# A Nanobody on a Clostridial DUF2007 Protein, Swap by Swap

The most distinctive residue of this site is an arginine: a long, positively charged side chain on a strand, close to a helix whose exposed face is largely greasy. A binder here has to satisfy both characters at once. The target is a DUF2007 domain-containing protein from Clostridia, and the binder is a nanobody, a single antibody domain that makes most of its contacts through three loops, CDR1 to CDR3.

Target sequence: MFKLWNHSAGNKKKLVYTATGNGQYLKIIGILAERGIPYTTRNNSVLRSSGFLQDQFIQYEIYVDEKDAKRAKSAIFSSI

Starting binder sequence: QVQLVESGGGLVQAGGSLRLSCAVSGRLSSYSVLGWFRQAPGKEREFVAGIFVRSGSSYVADSAKGRFTISRDNAKNSVYLQMDSLKPEDTALYYCAAIDEVYDYDTGELPGTTYWGQGTQVTVSS

A model of the two together, with the target as the first chain:
């Protein structure tokens, strides 16, 4: 019997886009949502953007599971 | 658990206007995004517009830019899509969606979970 959590933990997340500013971020996550692609966002500015940073300077690193990376990149690239 | 209920769809003549409303029940983080998607018969679902809950920053897709406006009521968990200068090509089932992004302190990541409404029909006659 293998451990189910090892299969989840074995999936690597791949960076598929770095969005600058809220408008670009909204566009990219909207594209991922319309295709049903799960994602996660990483960067330190999310914690600091509790309302005082200018939206146009915030950078968002968008990751998906490795299995979704090719279709995520394809969807994003065809929409830019 | 987040639930979304759309209203305001209907039949309208080309050049007319409609205002879609979406009531959001449940809790959303301040990092969350509210949006509108649409799907015409035989076509893939299309992102139309999105808005950040906290900042109110918004995006409108090129197909709707200049005609559609997304907004929200600061006092309510509600989002609106004002649709002006409607065209027959805008005929679709319109979905409200919430992308709830909850910070994970263990990983330092902000994963998003998308909740979908059931949709409201917009039909634009020529």
């Amino acid at each position: 019997m293998f451990k189910l959590w090892n299969h989840s933990a074995g999936n690597k997340k791949k960076l598929v886009y770095t969005a600058t500013g809220n408008g670009q971020y909204l566009k990219i996550i909207g594209i991922l949502a319309e295709r049903g692609i799960p994602y996660t966002t990483r960067n330190n500015s999310v914690l600091r953007s509790s309302g005082f940073l200018q939206d146009q300077f915030i950078q968002y690193e968008i990751y998906v599971d490795e299995k979704d990376a090719k279709r995520a990149k394809s969807a994003i690239f065809s929409s830019i | 658990q987040v639930q979304l209920v759309e209203s305001g769809g209907g039949l309208v003549q080309a050049g007319g206007s409609l205002r879609l409303s979406c009531a959001v029940s449940g809790r959303l983080s301040s990092y969350s995004v509210l949006g509108w998607f649409r799907q015409a018969p035989g076509k893939e679902r299309e992102f139309v517009a999105g808005i950040f809950v906290r900042s109110g920053s918004s995006y409108v897709a090129d197909s709707a830019k200049g005609r559609f406006t997304i907004s929200r009521d600061n006092a309510k968990n509600s989002v609106y899509l004002q649709m002006d200068s409607l065209k027959p090509e805008d005929t679709a089932l319109y979905y409200c969606a919430a992308i709830d992004e909850v910070y994970d302190y263990d990983t330092g990541e902000l994963p998003g979970t998308t909740y979908w409404g059931q949709g409201t029909q917009v039909t634009v006659s020529s």

Residues are numbered sequentially along each chain shown. The arginine is the target's R42, which the binder's E109 met with a salt bridge in the starting design. On the target's helix, L26 lay under the binder's V33, F47, F52 and Y59, while N22 offered a polar spot to S57. All structures and all shifts in binding described here were computed; nobody has measured them.

## S57L and E109N

The first variant changed two binder loops. In CDR2, S57 hydrogen-bonded to the target's N22 and D55; in CDR3, E109 packed against R42 and held its salt bridge. The swaps put a greasy leucine at 57 and a neutral asparagine at 109.

Assuming the binder acquired both swaps, the complex was predicted to be far less stable, so the starting design remained the incumbent. The model settled on no reliable placement for either new residue. A likely reason is that leucine cannot hydrogen-bond through its side chain and asparagine has no charge to offer R42, though the pair cannot be separated.

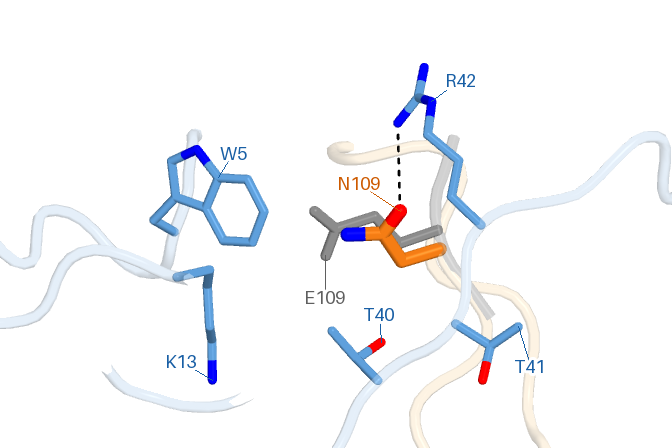
E109N near the target's W5, K13, T40, T41 and R42, with the old side chain in gray, the new one in orange and the target's residues in blue. Dashes in these pictures mark polar contacts in a single prediction; only those that persist from model to model count as bonds in the text.

## F52Y, Y103Q, T107V and L110F

Next came one CDR2 swap and three in CDR3. F52 packed on the target's N22, Y25 and L26. L110 packed on T41 and paired with it backbone to backbone. Y103 and T107 had no steady contact with the target.

The call for this set was that predicted binding was sharply down, and the incumbent stayed. Again the new residues had no trustworthy placement, so the contacts cannot say which of the four did the damage. One possible contributor is tyrosine's added hydroxyl, a polar group brought to a largely greasy patch.

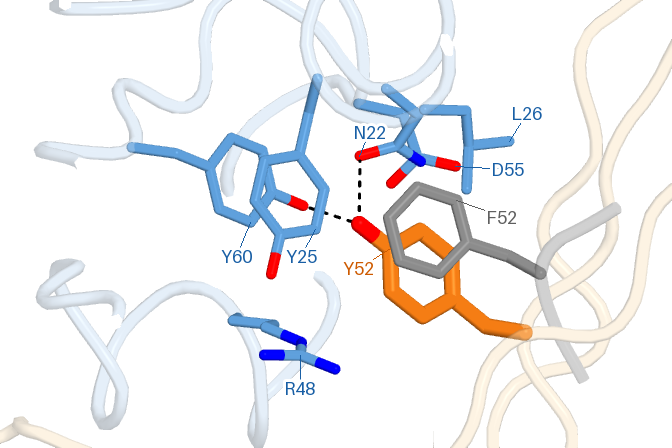
F52Y with the target's N22, Y25, L26, R48, D55 and Y60.

## S57K and Y59Q

This variant returned to S57, with its hydrogen bonds to N22 and D55, and also changed its neighbor Y59, which packed on the target's L26 and K27. Lysine replaced the serine and glutamine the tyrosine.

Carrying both swaps, the binder was modelled to form a much weaker interaction than the incumbent's, which was kept. Neither new side chain could be placed with confidence. Glutamine lacks the aromatic ring that had covered L26 and K27, which may have mattered, but lysine's share is unknown.

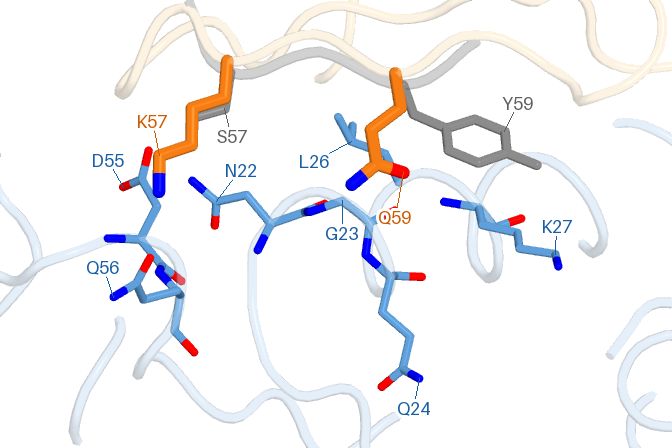
S57K and Y59Q, laid onto the earlier design's pose, with the target's N22, G23, Q24, L26, K27, D55 and Q56.

## F52M

Here a single swap stood alone. F52, packed on N22, Y25 and L26 of the target, became methionine, which is also nonpolar but flexible and without a ring.

In the presence of F52M, predicted binding appeared enhanced, and M52 was carried forward in the new incumbent. The new side chain packed on the same three residues, so the list of contacts does not explain the gain. Methionine's flexibility may have let it fit that surface more easily.

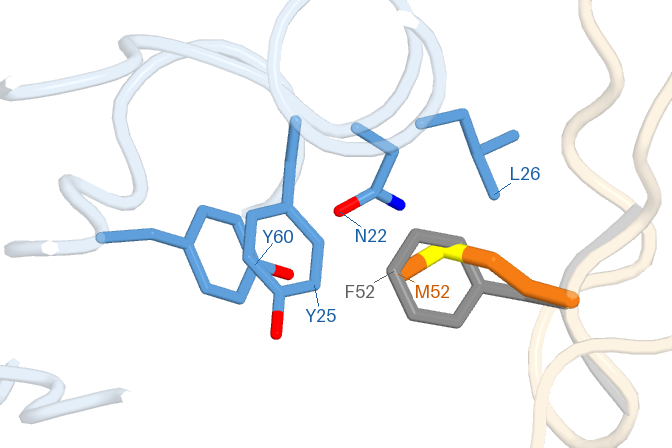
F52M with the target's N22, Y25, L26 and Y60.

## Y59R and E109Y

Both positions had been changed before, but not together. Y59 still packed on L26 and K27. In the new incumbent, E109 made only slight contact with the target's K13, T40 and T41. Arginine went in at 59 and tyrosine at 109.

Next to the incumbent, this variant was expected to bind much worse, and it was dropped. The model gave no dependable position for either residue. Charge offers a plausible reason: R59 would bring a positive group toward K27, while Y109 removes a negative one from a region holding K13 and R42.

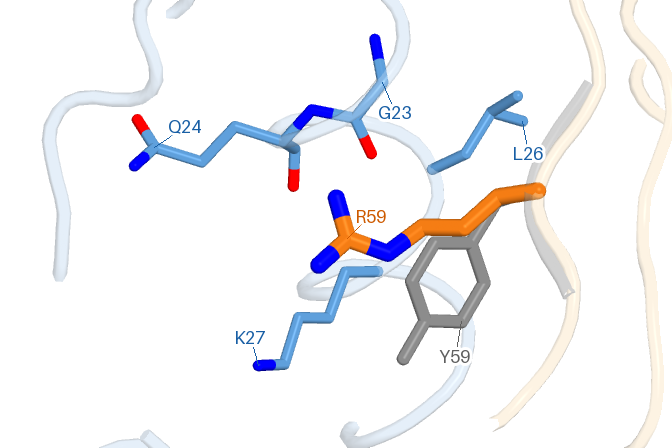
Y59R, laid onto the earlier design's pose, with the target's G23, Q24, L26 and K27.

## L28T, M52F, V102I and G112P

This variant put phenylalanine back at 52, where M52 packed on N22, Y25 and L26, and added three swaps. L28 and V102 had no steady contact with the target, and G112 only brushed Y39.

Assuming the binder acquired all four, the complex was predicted to be far less stable; the incumbent held. F52 kept its three partners and P112 packed on Y39, but the pose shifted. Gone were E44's salt bridge with R35, I99's packing on Y39 and L110's backbone pairing with T41. Proline's rigidity could have disturbed the loop, but the set does not isolate it.

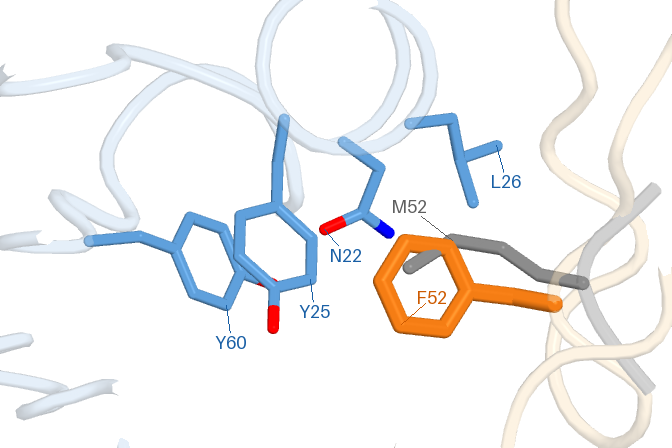
M52F with the target's N22, Y25, L26 and Y60.

## E109D

E109, in light contact with K13, T40 and T41, was swapped alone for aspartate, which keeps the negative charge on a shorter side chain.

The call for E109D was flat: predicted binding was about the same, and E109 stayed. D109 packed on T40 and R42 and formed a salt bridge with R42. Keeping the charge probably explains why so little changed.

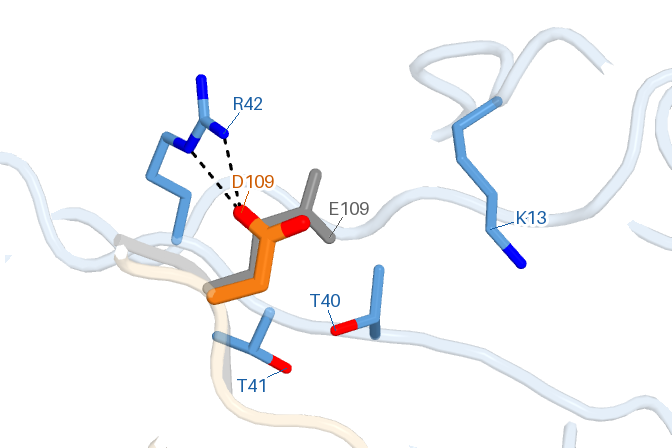
E109D with the target's K13, T40, T41 and R42.

## I51Y, S55M, G108T and G112K

All four of these residues sat at the edge of contact: I51 near L26, S55 near N22, G108 near T41 and R42, and G112 near Y39. Each swap installed a larger side chain.

Carrying them, the binder was modelled to form a far weaker interaction than the incumbent's, which survived. M55 now packed on N22, K112 on Y39, and the unchanged F47 on E34. Yet I99 lost its packing on I29, and L110 its backbone pairing with T41. Added bulk may have pushed the loops out of place, though no single swap can be blamed.

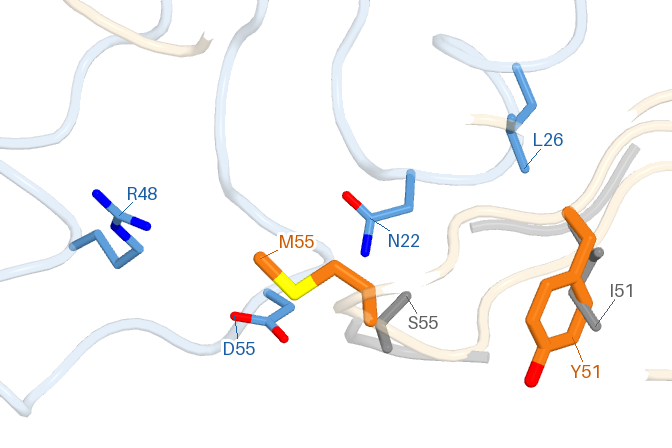
I51Y and S55M with the target's N22, L26, R48 and D55.

## M52V

M52 was tested alone again, still packed on N22, Y25 and L26. Valine is nonpolar too, but shorter and branched.

In the presence of M52V, predicted binding appeared greatly diminished, and M52 was retained. V52 had no confident placement. Since the swap stood alone, the predicted loss belongs to it, and the shorter reach is the likeliest reason.

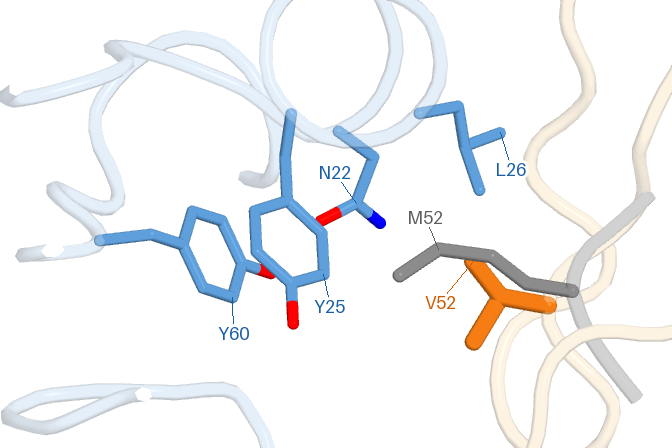
M52V with the target's N22, Y25, L26 and Y60.

## E101M, T107Y, G108E and L110T

This CDR3 set began with E101, which hydrogen-bonded to the target's Y25 and Y39 and packed on Y25. T107 made a backbone hydrogen bond to R42, G108 lightly met T41 and R42, and L110 packed on T41 and paired with its backbone.

Next to the incumbent, the variant was expected to bind worse, and it was set aside. M101 still packed on Y25 but lost both hydrogen bonds, as a nonpolar side chain would. Y107 turned to H7, and T110 kept its backbone pairing with T41 but not its packing there. The shares of the four swaps remain unknown.

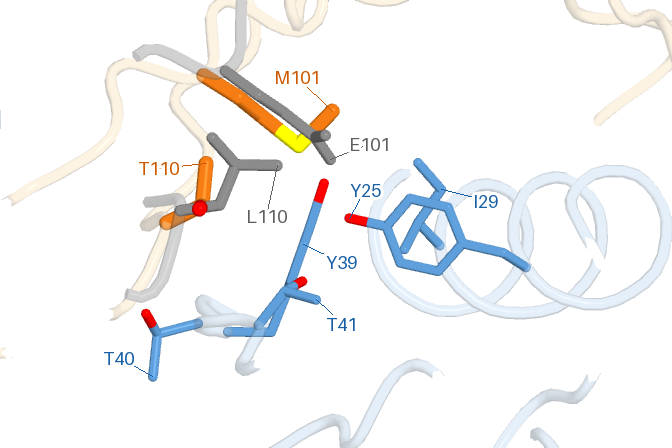
E101M and L110T with the target's Y25, I29, Y39, T40 and T41.

## G50L, D100T, P111V and G112A

G50 grazed L26, P111 lightly met Y39 and T40, G112 brushed Y39, and D100 had no steady target contact. The swaps added greasy side chains at 50 and 112, replaced a proline at 111 and removed a charge at 100.

Assuming the binder acquired all four, the complex was predicted to be more stable, and all four were carried forward beside M52. L50 packed on L26, V111 on T40, and A112 both packed on Y39 and paired with its backbone. Some contacts were lost, including E44's salt bridge with R35. More nonpolar contact may have outweighed them, but the credit belongs to the group.

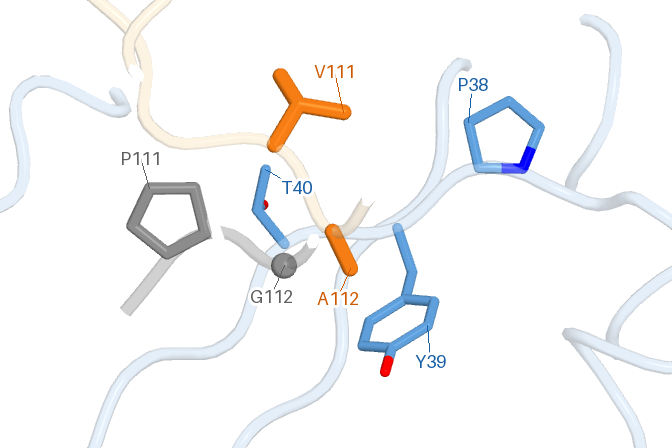
P111V and G112A with the target's P38, Y39 and T40.

## L50G and S55D

One swap undid part of the incumbent, returning L50, packed on L26, to glycine. The other turned S55, which barely met N22, into aspartate.

The call for the pair was flat, with predicted binding about the same, so L50 and S55 stayed. G50 fell back to a light touch on L26, while D55 hydrogen-bonded to N22. One change may have offset the other, or neither may have mattered much.

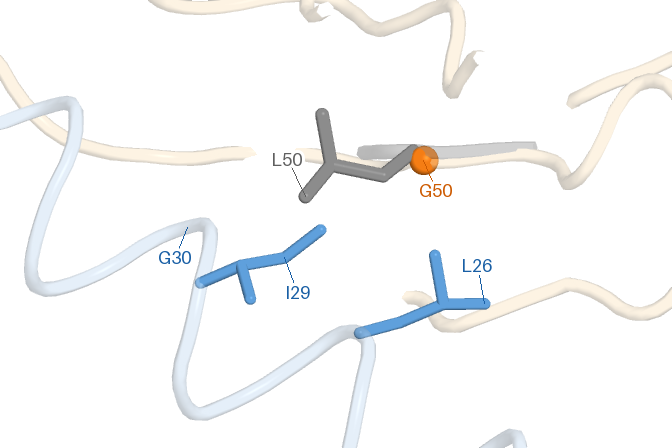
L50G with the target's L26, I29 and G30.

## S55D

The aspartate was then tried by itself, again starting from a serine in slight contact with N22.

Carrying S55D, the binder was modelled to form an interaction that matched the incumbent's, and S55 was kept. D55 hydrogen-bonded to N22, though the pose shifted. A polar partner for N22 makes sense, but here it brought no predicted gain. With the previous variant, this suggests that L50 contributed little.

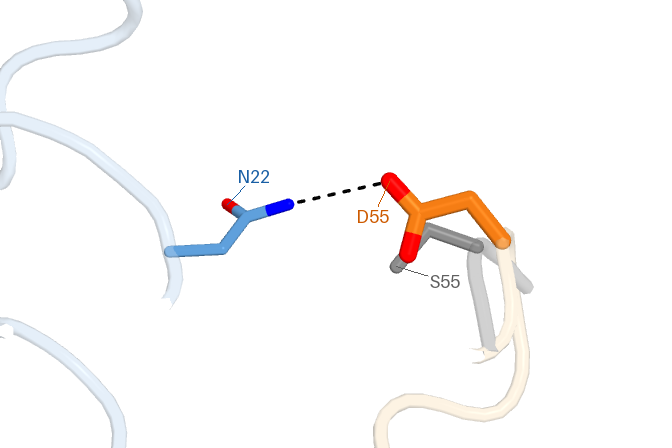
S55D with the target's N22.

## L28T and Y31I

Both residues lie in CDR1, and neither had a steady contact with the target. L28 became the more polar threonine, and Y31 the nonpolar isoleucine.

In the presence of the two swaps, predicted binding appeared enhanced, and both were carried forward. Neither new residue touched the target. Elsewhere, M52 now packed on Y25, E101 hydrogen-bonded to Y25, and T107 made a backbone hydrogen bond to R42. Any effect was therefore indirect, and the contacts do not show how it arose.

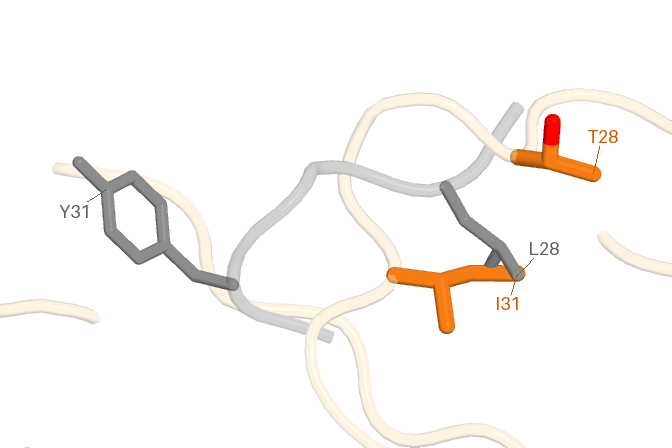
L28T and Y31I, with the old binder laid onto the new pose and no target residue close enough to be drawn.

## L50G and M52F

This variant reverted two CDR2 residues together: L50, packed on L26, and M52, packed on N22, Y25 and L26.

Next to the incumbent, it was expected to bind worse, and both residues stayed. F52 met the same three partners, but G50 only grazed L26. F47 lost its packing on I31 and S55 its hydrogen bond to N22, while F37 gained packing on G30. Because L50G had cost nothing noticeable alongside S55D, the phenylalanine is the likelier culprit, though not a proven one.

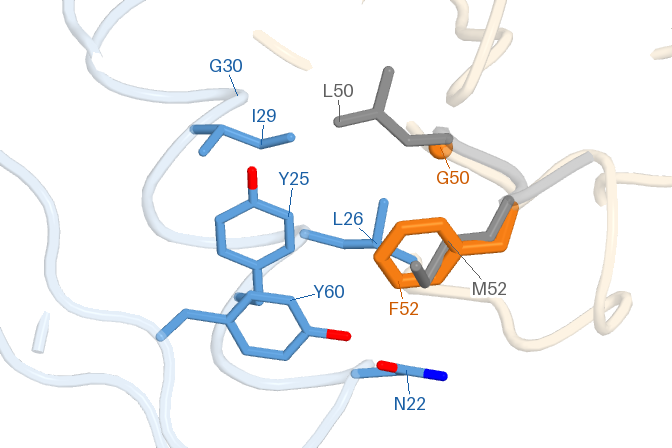
L50G and M52F with the target's N22, Y25, L26, I29, G30 and Y60.

## V33L

V33, a CDR1 residue packed on L26, was exchanged for leucine, a slightly larger nonpolar side chain.

Assuming the binder acquired V33L, the complex was predicted to be about as stable as before, so V33 stayed. L33 reached Y25 and I29 as well as L26, but S55 lost its hydrogen bond to N22 and F47 its packing on I31. Those losses may have cancelled the extra contact.

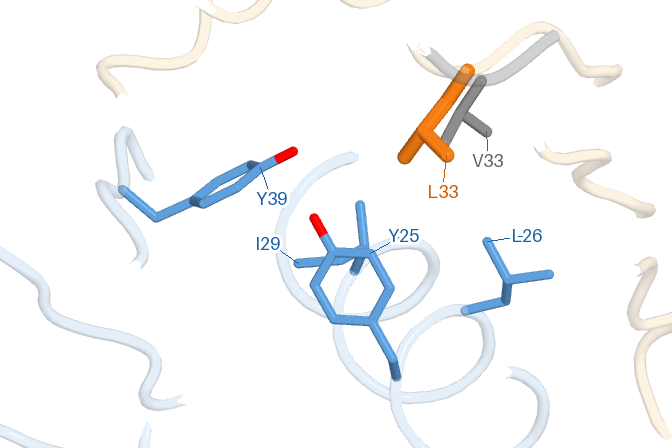
V33L with the target's Y25, L26, I29 and Y39.

## The design that came through

The overall best was the incumbent left by L28T and Y31I. It also carries G50L, F52M, D100T, P111V and G112A, and its predicted binding is far better than the starting design's.

Final binder sequence: QVQLVESGGGLVQAGGSLRLSCAVSGRTSSISVLGWFRQAPGKEREFVALIMVRSGSSYVADSAKGRFTISRDNAKNSVYLQMDSLKPEDTALYYCAAITEVYDYDTGELVATTYWGQGTQVTVSS

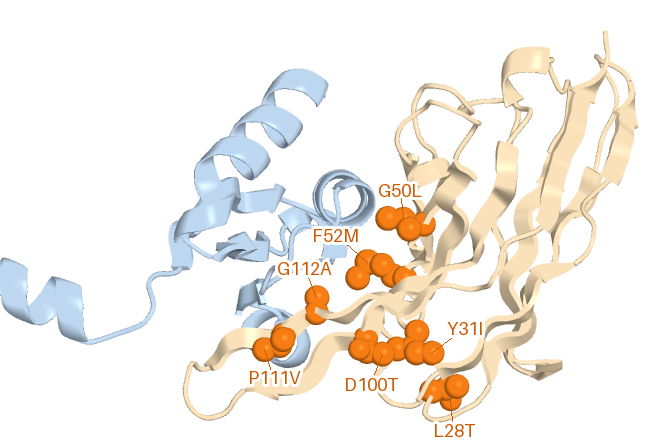
The whole final complex, with the target in pale blue, the binder in pale orange and the side chains that differ from the start as orange spheres.

## What this target wants from a binder

The predictions favor a nonpolar surface over the target's helix. V33, F47, M52 and Y59 cover L26 and its neighbors. Position 52 gives the clearest lesson: methionine surpassed phenylalanine and valine did much worse, each in a direct comparison, so a long, flexible, nonpolar side chain looks best. Position 33 accepts valine or leucine. At 59, keep the aromatic tyrosine; glutamine and arginine appeared only in much weaker variants, each with another swap.

Near N22, the predictions favor small or polar side chains. S57 is worth keeping, since leucine and lysine there both came in poor pairs. At 55, serine and aspartate were equivalent.

By K13 and R42, keep a negative charge at 109. Glutamate and aspartate performed alike, while the uncharged replacements fell in poor pairs. E101 also looks useful for its hydrogen bond to Y25, though its swap was never isolated.

Along the strand, protect the backbone pairing of L110 with T41 and of A112 with Y39. V111 and A112 arrived in a favorable group, whereas proline and lysine at 112 came in unfavorable ones. Avoid crowding this stretch of CDR3, and treat the benefit of T28 and I31 as real only within the predictions, with its cause still open.